Design review of a nanobody against a bacterial flavin reductase family protein

The target is a bacterial protein of the flavin reductase family, and the binder is a nanobody. The site is made mostly of loops, with parts of neighboring helices and strands. All structures and outcomes here come from computation, not from experiment.

Target sequence: MQLDPKNELSEELRRTMRLWATGVTVVTTQFGQRRSGMTVSAFTSISLEPPRVLVLLQKESVTCRLIRKSRIFAVSILGEGQEAISRQFAGLTALPEGADRFNGVRFVSHSTGSPVLADALAWMDCRVLRVINAGTHYMISGEVLATGRKESRSRPLVYQNRKYWRLAHSEPEI

Starting nanobody: QVQLVETGGGLVQPGGSLRLSCTASGFTFSSYVITWYRQAPGKQRELVAVISDRGDETNYTDSVRGRFTISRDNTKNMVYLQMNSLKPEDTAVYYCNVGESESWGQGTQVTVSS

A model of the two together, with the target as the first chain:
Amino acid sequence: MQLDPKNELSEELRRTMRLWATGVTVVTTQFGQRRSGMTVSAFTSISLEPPRVLVLLQKESVTCRLIRKSRIFAVSILGEGQEAISRQFAGLTALPEGADRFNGVRFVSHSTGSPVLADALAWMDCRVLRVINAGTHYMISGEVLATGRKESRSRPLVYQNRKYWRLAHSEPEI
Amino acid sequence: QVQLVETGGGLVQPGGSLRLSCTASGFTFSSYVITWYRQAPGKQRELVAVISDRGDETNYTDSVRGRFTISRDNTKNMVYLQMNSLKPEDTAVYYCNVGESESWGQGTQVTVSS
């Protein structure tokens, strides 16, 4: 049986993307009494001036659908030791009856009301600028209205090859 | 539009086994974490088991750990719940869904006679 050439390319791309290292974020939003959040590695800065960022969210996720209604979101960058939070916002935790993904996770609000994870390495609080259909995902750009960082000490949580990694050593920029 | 359909429920004696199936239409199933839930009469819906998009990570509520196994076949767009050593306390309507879904299918009834 021959494989569909399109399926072969998709599997090759999957193998290639496993090599790409990323930080780990949790993208959150609030709409009335409803809150939602999901773990996202597909995050980038678009520009500093104007201050714009981009996230890619699966179209069928509750978080994506809620952001499209609320027009606000926050991005919390995770640090070392926050692997459990990453797994929880990915939906991989067996949560207690009646709990949502925020169970046991401290969060605060800033400009928009979007939940910012209190212990995150850094965060951005955003309003939605554009929502672009990218097939299985929406590309959602945001204007950063407020941002912050914890006092320095922890390193970022890194994701690569479907595993979490910790930075071991840095080299000076040459 | 997410459309998820549960099958495989039925009446079984304590100690028996059932295999539930979940199929999806209208989206790429392999891109989502899938969760099985159950709801007994007069009780809140509770999480039973979760499986990652690739099927390599699973988790279970404590009351079913070691008895139930969640699995998936992404080529068939299917997720399964193998239920062994069934107890009367497992009697419920079982649902599958994507993460924190806001809408639910009909579910499939599992009845364990005491």

Residues are numbered sequentially along each chain, not by an antibody scheme. In the starting model, the binder's CDR1 lies against target Q58 and E60. CDR2 covers target L92 and reaches R87 and a group of arginines, R14, R18 and R162, while CDR3 meets target R34, V62 and R101. Every edit is to the binder, and each variant is built on the best design so far and compared with it.

The first variant is R54H, in CDR2. The original arginine leans on target R162, with its positive charge close to that residue and to R14 and R18. When R54H is applied, predicted binding stays about the same, and the edit is not kept. The histidine rests against target R14 and R162 and hydrogen bonds to the latter. Removing a like charge looks helpful on paper, but this replacement evidently gains little overall.

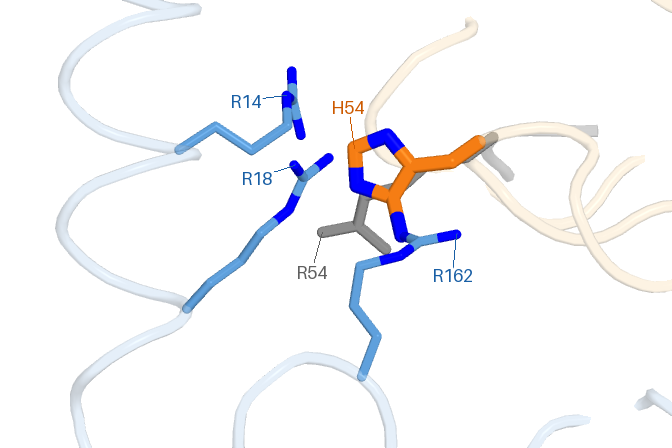
R54H beside target R14, R18 and R162, with the old side chain in gray, the new one in orange and target residues in blue. Dashes in these pictures mark polar contacts in a single prediction; some don't hold up in repeat predictions, and the text doesn't count them.

Next comes D53E+G99A. D53, in CDR2, forms a salt bridge with target R162, and G99, in CDR3, only grazes target R101. The pair gives a far worse predicted binder and is dropped. The model cannot place the nanobody reliably, so there are no new contacts to interpret. A longer acid might misalign the bridge, or alanine might restrict a loop that needs glycine's freedom.

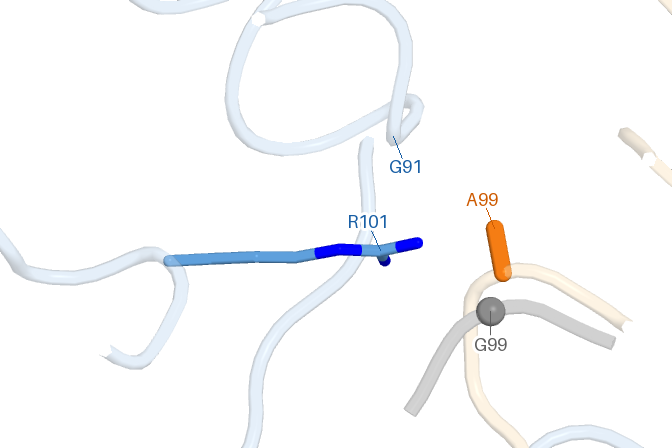
G99A with target G91 and R101.

R54S+G99P replaces the arginine beside target R162 and the glycine near target R101. Relative to the starting design, it is predicted to strongly disfavor complex formation, and it is set aside. Again no dependable binding arrangement emerges. Proline sharply limits backbone shape and could distort CDR3, though the serine may also contribute.

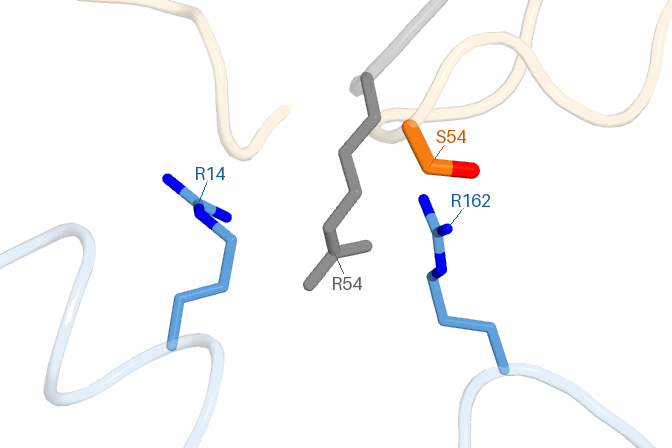
R54S with target R14 and R162.

Y32H+R54Q changes that same arginine along with a CDR1 tyrosine that lies against target Q58 and E60. With both applied, predicted binding strengthens, and this becomes the best design so far. H32 hydrogen bonds to target E60, and Q54 settles against R14 and R162. Binder S30 also gains a hydrogen bond to target R14, and binder D56 draws against R162. Neutral glutamine plausibly suits the arginine group, but R54H shows that losing the charge is not sufficient, and neither edit can be credited alone.

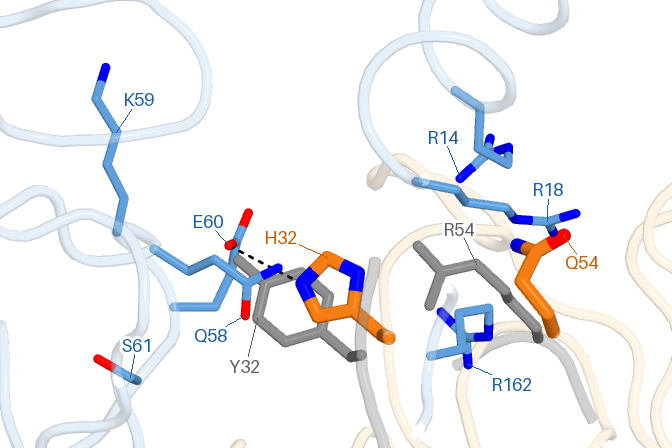
Y32H+R54Q with target residues including R14, R18, Q58, E60 and R162.

I51V+N59D alters two CDR2 residues: I51 brushes target L92, and N59 hydrogen bonds to the backbone of L92. The result is a far worse predicted binder, which is discarded. The nanobody adopts a different pose, with V51 just reaching target F31, and D59 lying against target F31 and G32 and bonding to the backbone of Q33. Aspartate lacks asparagine's side-chain hydrogen bond donor, which might explain the loss of the original anchor.

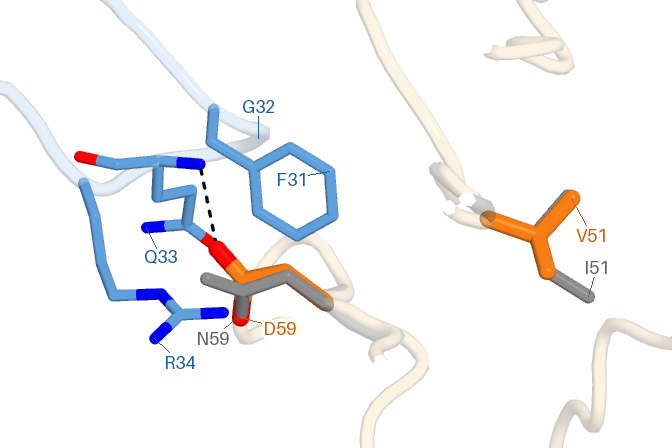
I51V+N59D with target F31, G32, Q33 and R34, the old binder overlaid on the new pose.

S30G+N59G edits the CDR1 serine that hydrogen bonds to target R14 and the asparagine that bonds to the L92 backbone. Against the best design so far, it is expected to make complex formation much less favorable, and it is not kept. Neither glycine holds a lasting contact. Losing these polar side chains is the likely cost, and N59 is common to this variant and the previous one, although never changed alone.

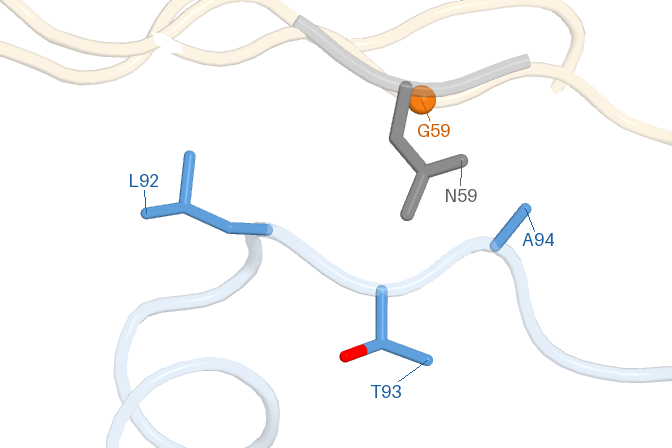
N59G with target L92, T93 and A94.

D53E+G99S changes the aspartate bridging to target R162 and a glycine that now has no stable contact. When it is applied, modelled binding weakens greatly, so it is dropped. S99 hydrogen bonds to target R101, but E53 makes no consistent contact, and binder E57 no longer rests against target R87. The new bond apparently cannot make up for what is lost. Glutamate keeps the charge, yet its extra carbon may put that charge in the wrong place.

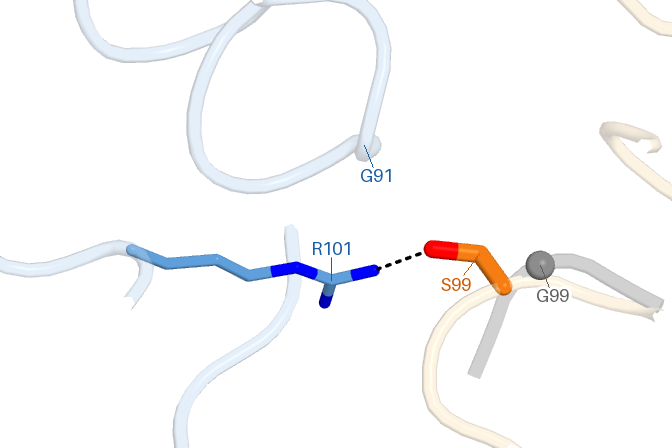
G99S with target G91 and R101.

In S31D+S52D, the edited residues are S31 in CDR1, whose backbone hydrogen bonds to target Q58, and S52 in CDR2, which sits against target L92. This is a worse predicted binder and is not carried forward. D31 forms a salt bridge with target R14 in place of the Q58 bond, and D52 bridges to R162 while still touching L92. Binder E102 gains a bridge to target R65, and binder D56 loses its close fit against R162. The added bridges may not repay the cost of stripping water from new charges and crowding the acids of CDR2.

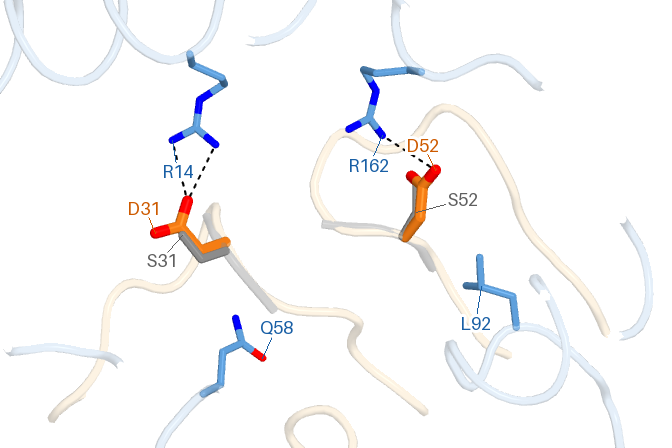
S31D+S52D with target R14, Q58, L92 and R162.

H32Y+D53E replaces the histidine that hydrogen bonds to target E60 and the aspartate paired with target R162. It is predicted to strongly disfavor the complex and is set aside. Y32 lies against target Q58 and E60 and bonds to the E60 backbone, and binder V2 also reaches E60. However, E53 has no stable partner, binder S52 loses its fit against target L92, and binder Q54 and D56 lose theirs against R162. The losses cluster in CDR2, which suggests D53E is the main cause.

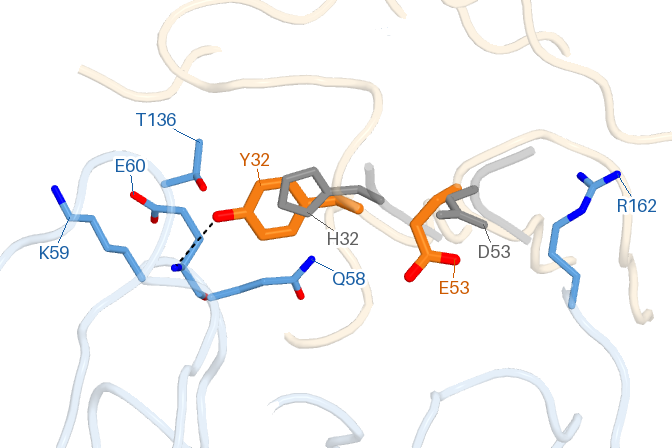
H32Y+D53E with target Q58, K59, E60, T136 and R162.

S31I is a single edit to the serine whose backbone bonds to target Q58. With it applied, predicted binding strengthens, making this the best design so far. I31 keeps the backbone bond and adds contact with target T136. Binder T28 also comes against T136, while binder E57 loses its close contact with target R87. A branched hydrophobic side chain probably covers the threonine's methyl group in a way serine cannot, without disturbing the backbone.

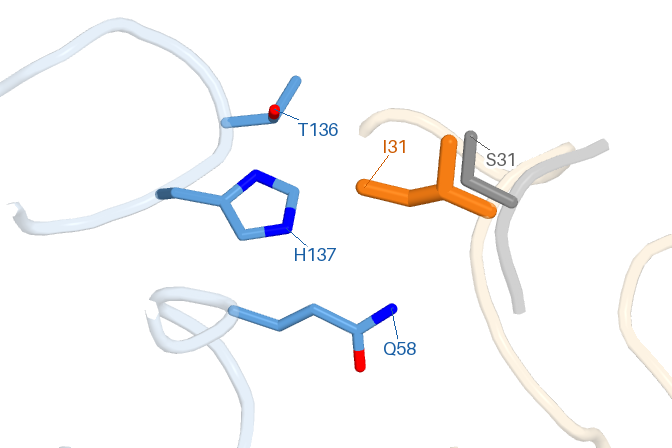
S31I with target Q58, T136 and H137.

I31L+I51E changes that isoleucine, which touches target Q58 and T136, and the CDR2 isoleucine at the edge of target L92. The outcome is a far worse predicted binder, and it is discarded. No trustworthy pose is found, so contacts cannot explain the result. Position 51 usually faces a nanobody's core, where a charge would be costly, but leucine's different branching may matter too.

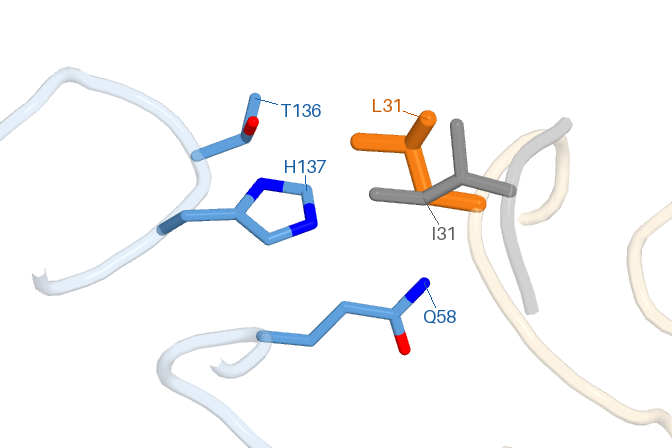
I31L with target Q58, T136 and H137.

D56W replaces a CDR2 aspartate that rests against target R162 and forms a salt bridge with it. Relative to the best design so far, it is predicted to greatly disfavor complex formation and is not kept. Tryptophan still touches R162, but the bridge is gone, and binder F27 loses contact with target E60. As this edit stands alone, it is good evidence that a small acid suits the position better than a large aromatic ring.

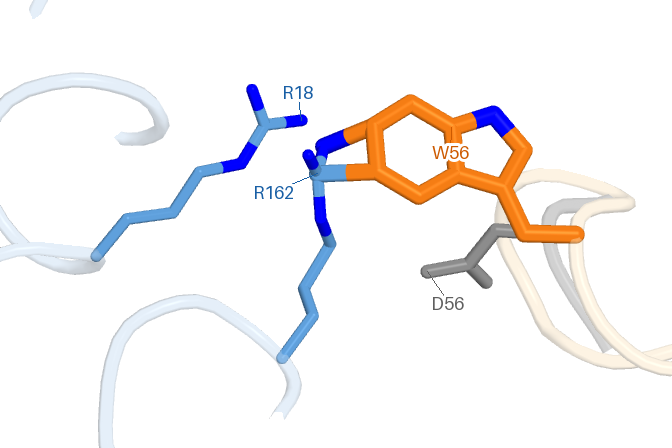
D56W with target R18 and R162.

D53E+Q54S edits the aspartate bridging to target R162 and the glutamine lying against R14 and R162. When both are applied, expected binding weakens sharply, and the variant is dropped. S54 hydrogen bonds to R162, but E53 merely skims target Q58, and binder T28 leaves target T136. Every variant containing D53E has fared much worse, whatever the accompanying edit, which suggests the bridge needs aspartate's shorter reach.

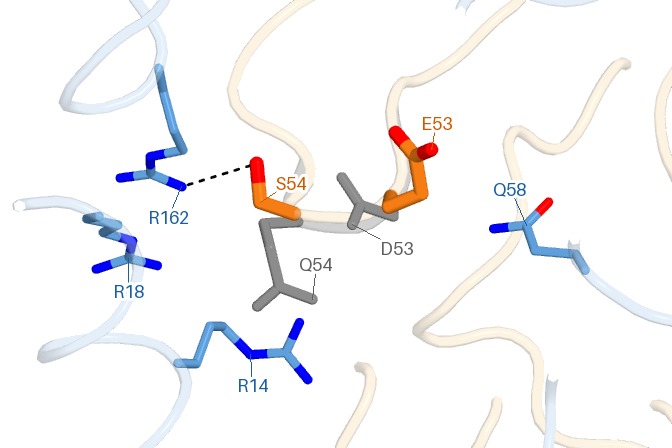
D53E+Q54S with target R14, R18, Q58 and R162.

H32Y+S101G changes the histidine resting on target E60 and a CDR3 serine in faint contact with target V62. It gives a better predicted binder and becomes the best design so far. Y32 spans target Q58 and E60 and bonds to the E60 backbone, while G101 holds no stable contact. Binder F27 loses its contact with target E60, and binder E100 its contact with V62. The tyrosine's broader fit or a more flexible CDR3 could be responsible. The return of tyrosine also suggests that histidine was not essential to the earlier gain from Y32H+R54Q.

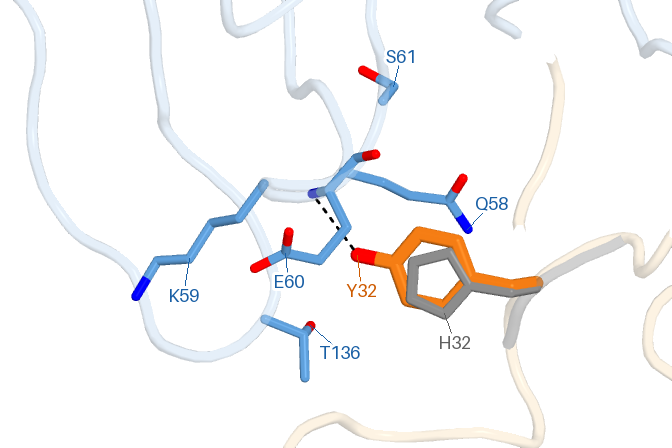
H32Y with target Q58, K59, E60, S61 and T136.

I51S shrinks the isoleucine that lightly touches target L92. The prediction leaves complex formation about as favorable as before, and the edit is not kept. Serine touches L92 just as lightly, and binder framework residue Q44 gains a backbone hydrogen bond to target E97. Position 51 seems to contribute little directly, which points toward N59D as the trouble in I51V+N59D.

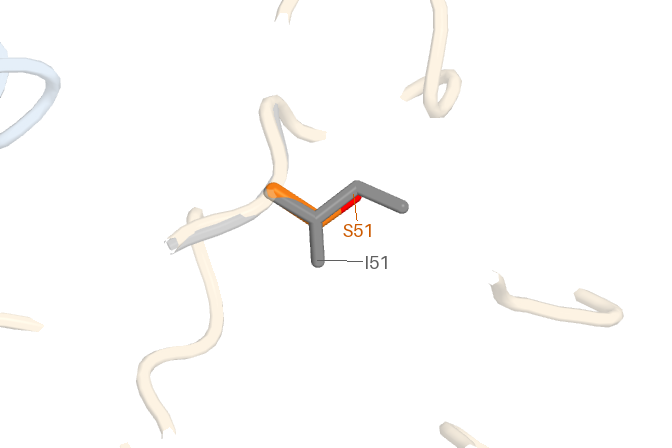
I51S, with no target residue near enough to be drawn.

T28S removes a methyl group from the CDR1 threonine lying against target T136. With this edit, predicted binding remains about the same, so threonine stays. S28 only just reaches T136. That contact appears dispensable, suggesting that the benefit of S31I comes mainly from the isoleucine itself.

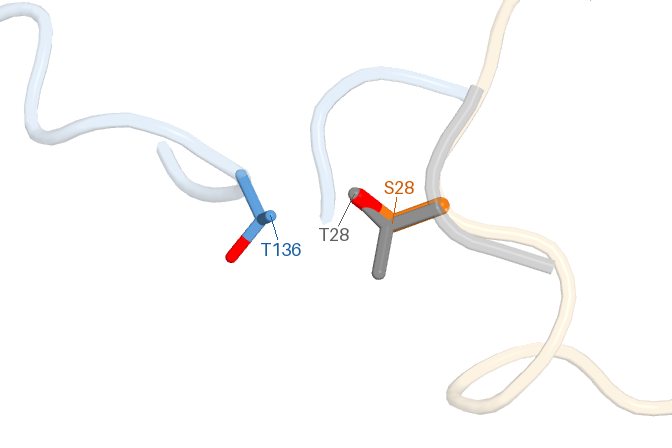
T28S with target T136.

Y32W+D56S changes the tyrosine that spans target Q58 and E60 and the aspartate bridging to target R162. It is a far worse predicted binder and is discarded. W32 shifts onto target E60 and S61, giving up the Q58 contact and the backbone bond, and S56 has no lasting contact. Losing the acid at 56 fits the D56W result, though tryptophan may add its own penalty.

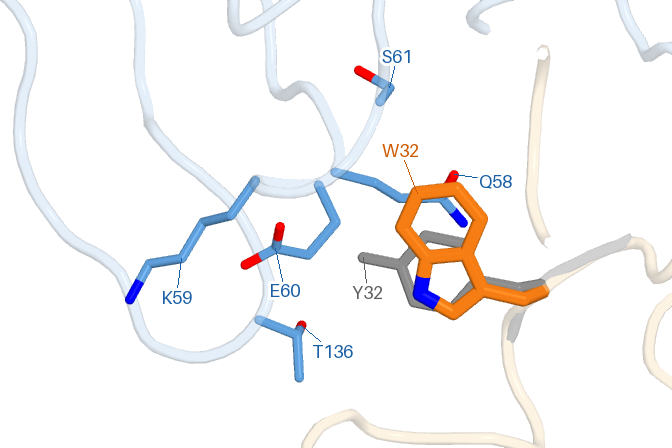
Y32W with target Q58, K59, E60, S61 and T136.

The best design overall is the starting nanobody with S31I+R54Q+S101G, its original Y32 restored. It is predicted to bind far better than the start, and its interface is modelled with confidence.

Final nanobody: QVQLVETGGGLVQPGGSLRLSCTASGFTFSIYVITWYRQAPGKQRELVAVISDQGDETNYTDSVRGRFTISRDNTKNMVYLQMNSLKPEDTAVYYCNVGEGESWGQGTQVTVSS

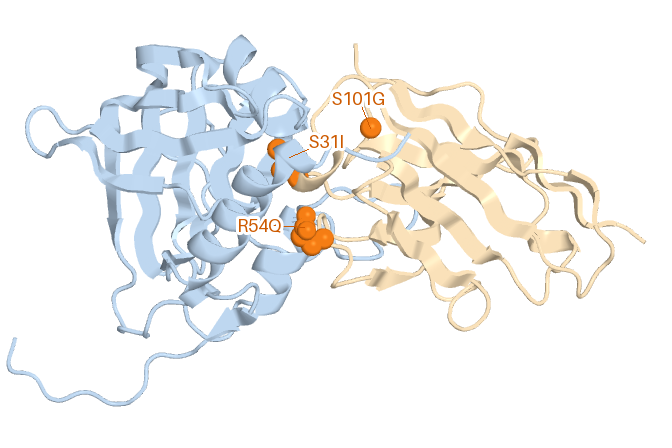
The whole final complex, with the target in pale blue, the binder in pale orange and side chains that differ from the start as orange spheres.

The predictions favor short acids at binder positions 53 and 56, both paired with target R162, and accommodate neutral glutamine between them at 54. In CDR1 they favor isoleucine at 31, covering target T136 while its backbone bonds to Q58, with tyrosine at 32 against Q58 and E60. Asparagine at 59 appears worth keeping for its bond to the target L92 backbone, as does glycine at 99, though neither was tested alone. Glycine at 101 likewise entered only as part of a pair.

Several unedited binder residues complete the modelled interface: V33 and V50 rest on target L92, L47 on A94, and the acids E57, E100 and E102 pair with target R87, R101, and R34 and R65, respectively. Binder positions 28 and 51 each tolerate serine. The predictions argue against lengthening D53, removing the acid at 56, or adding acids at 31 and 52 together simply because arginines are near. On this target they favor well-placed charges around R162, a branched hydrophobic side chain against T136, and intact backbone hydrogen bonds at Q58 and L92.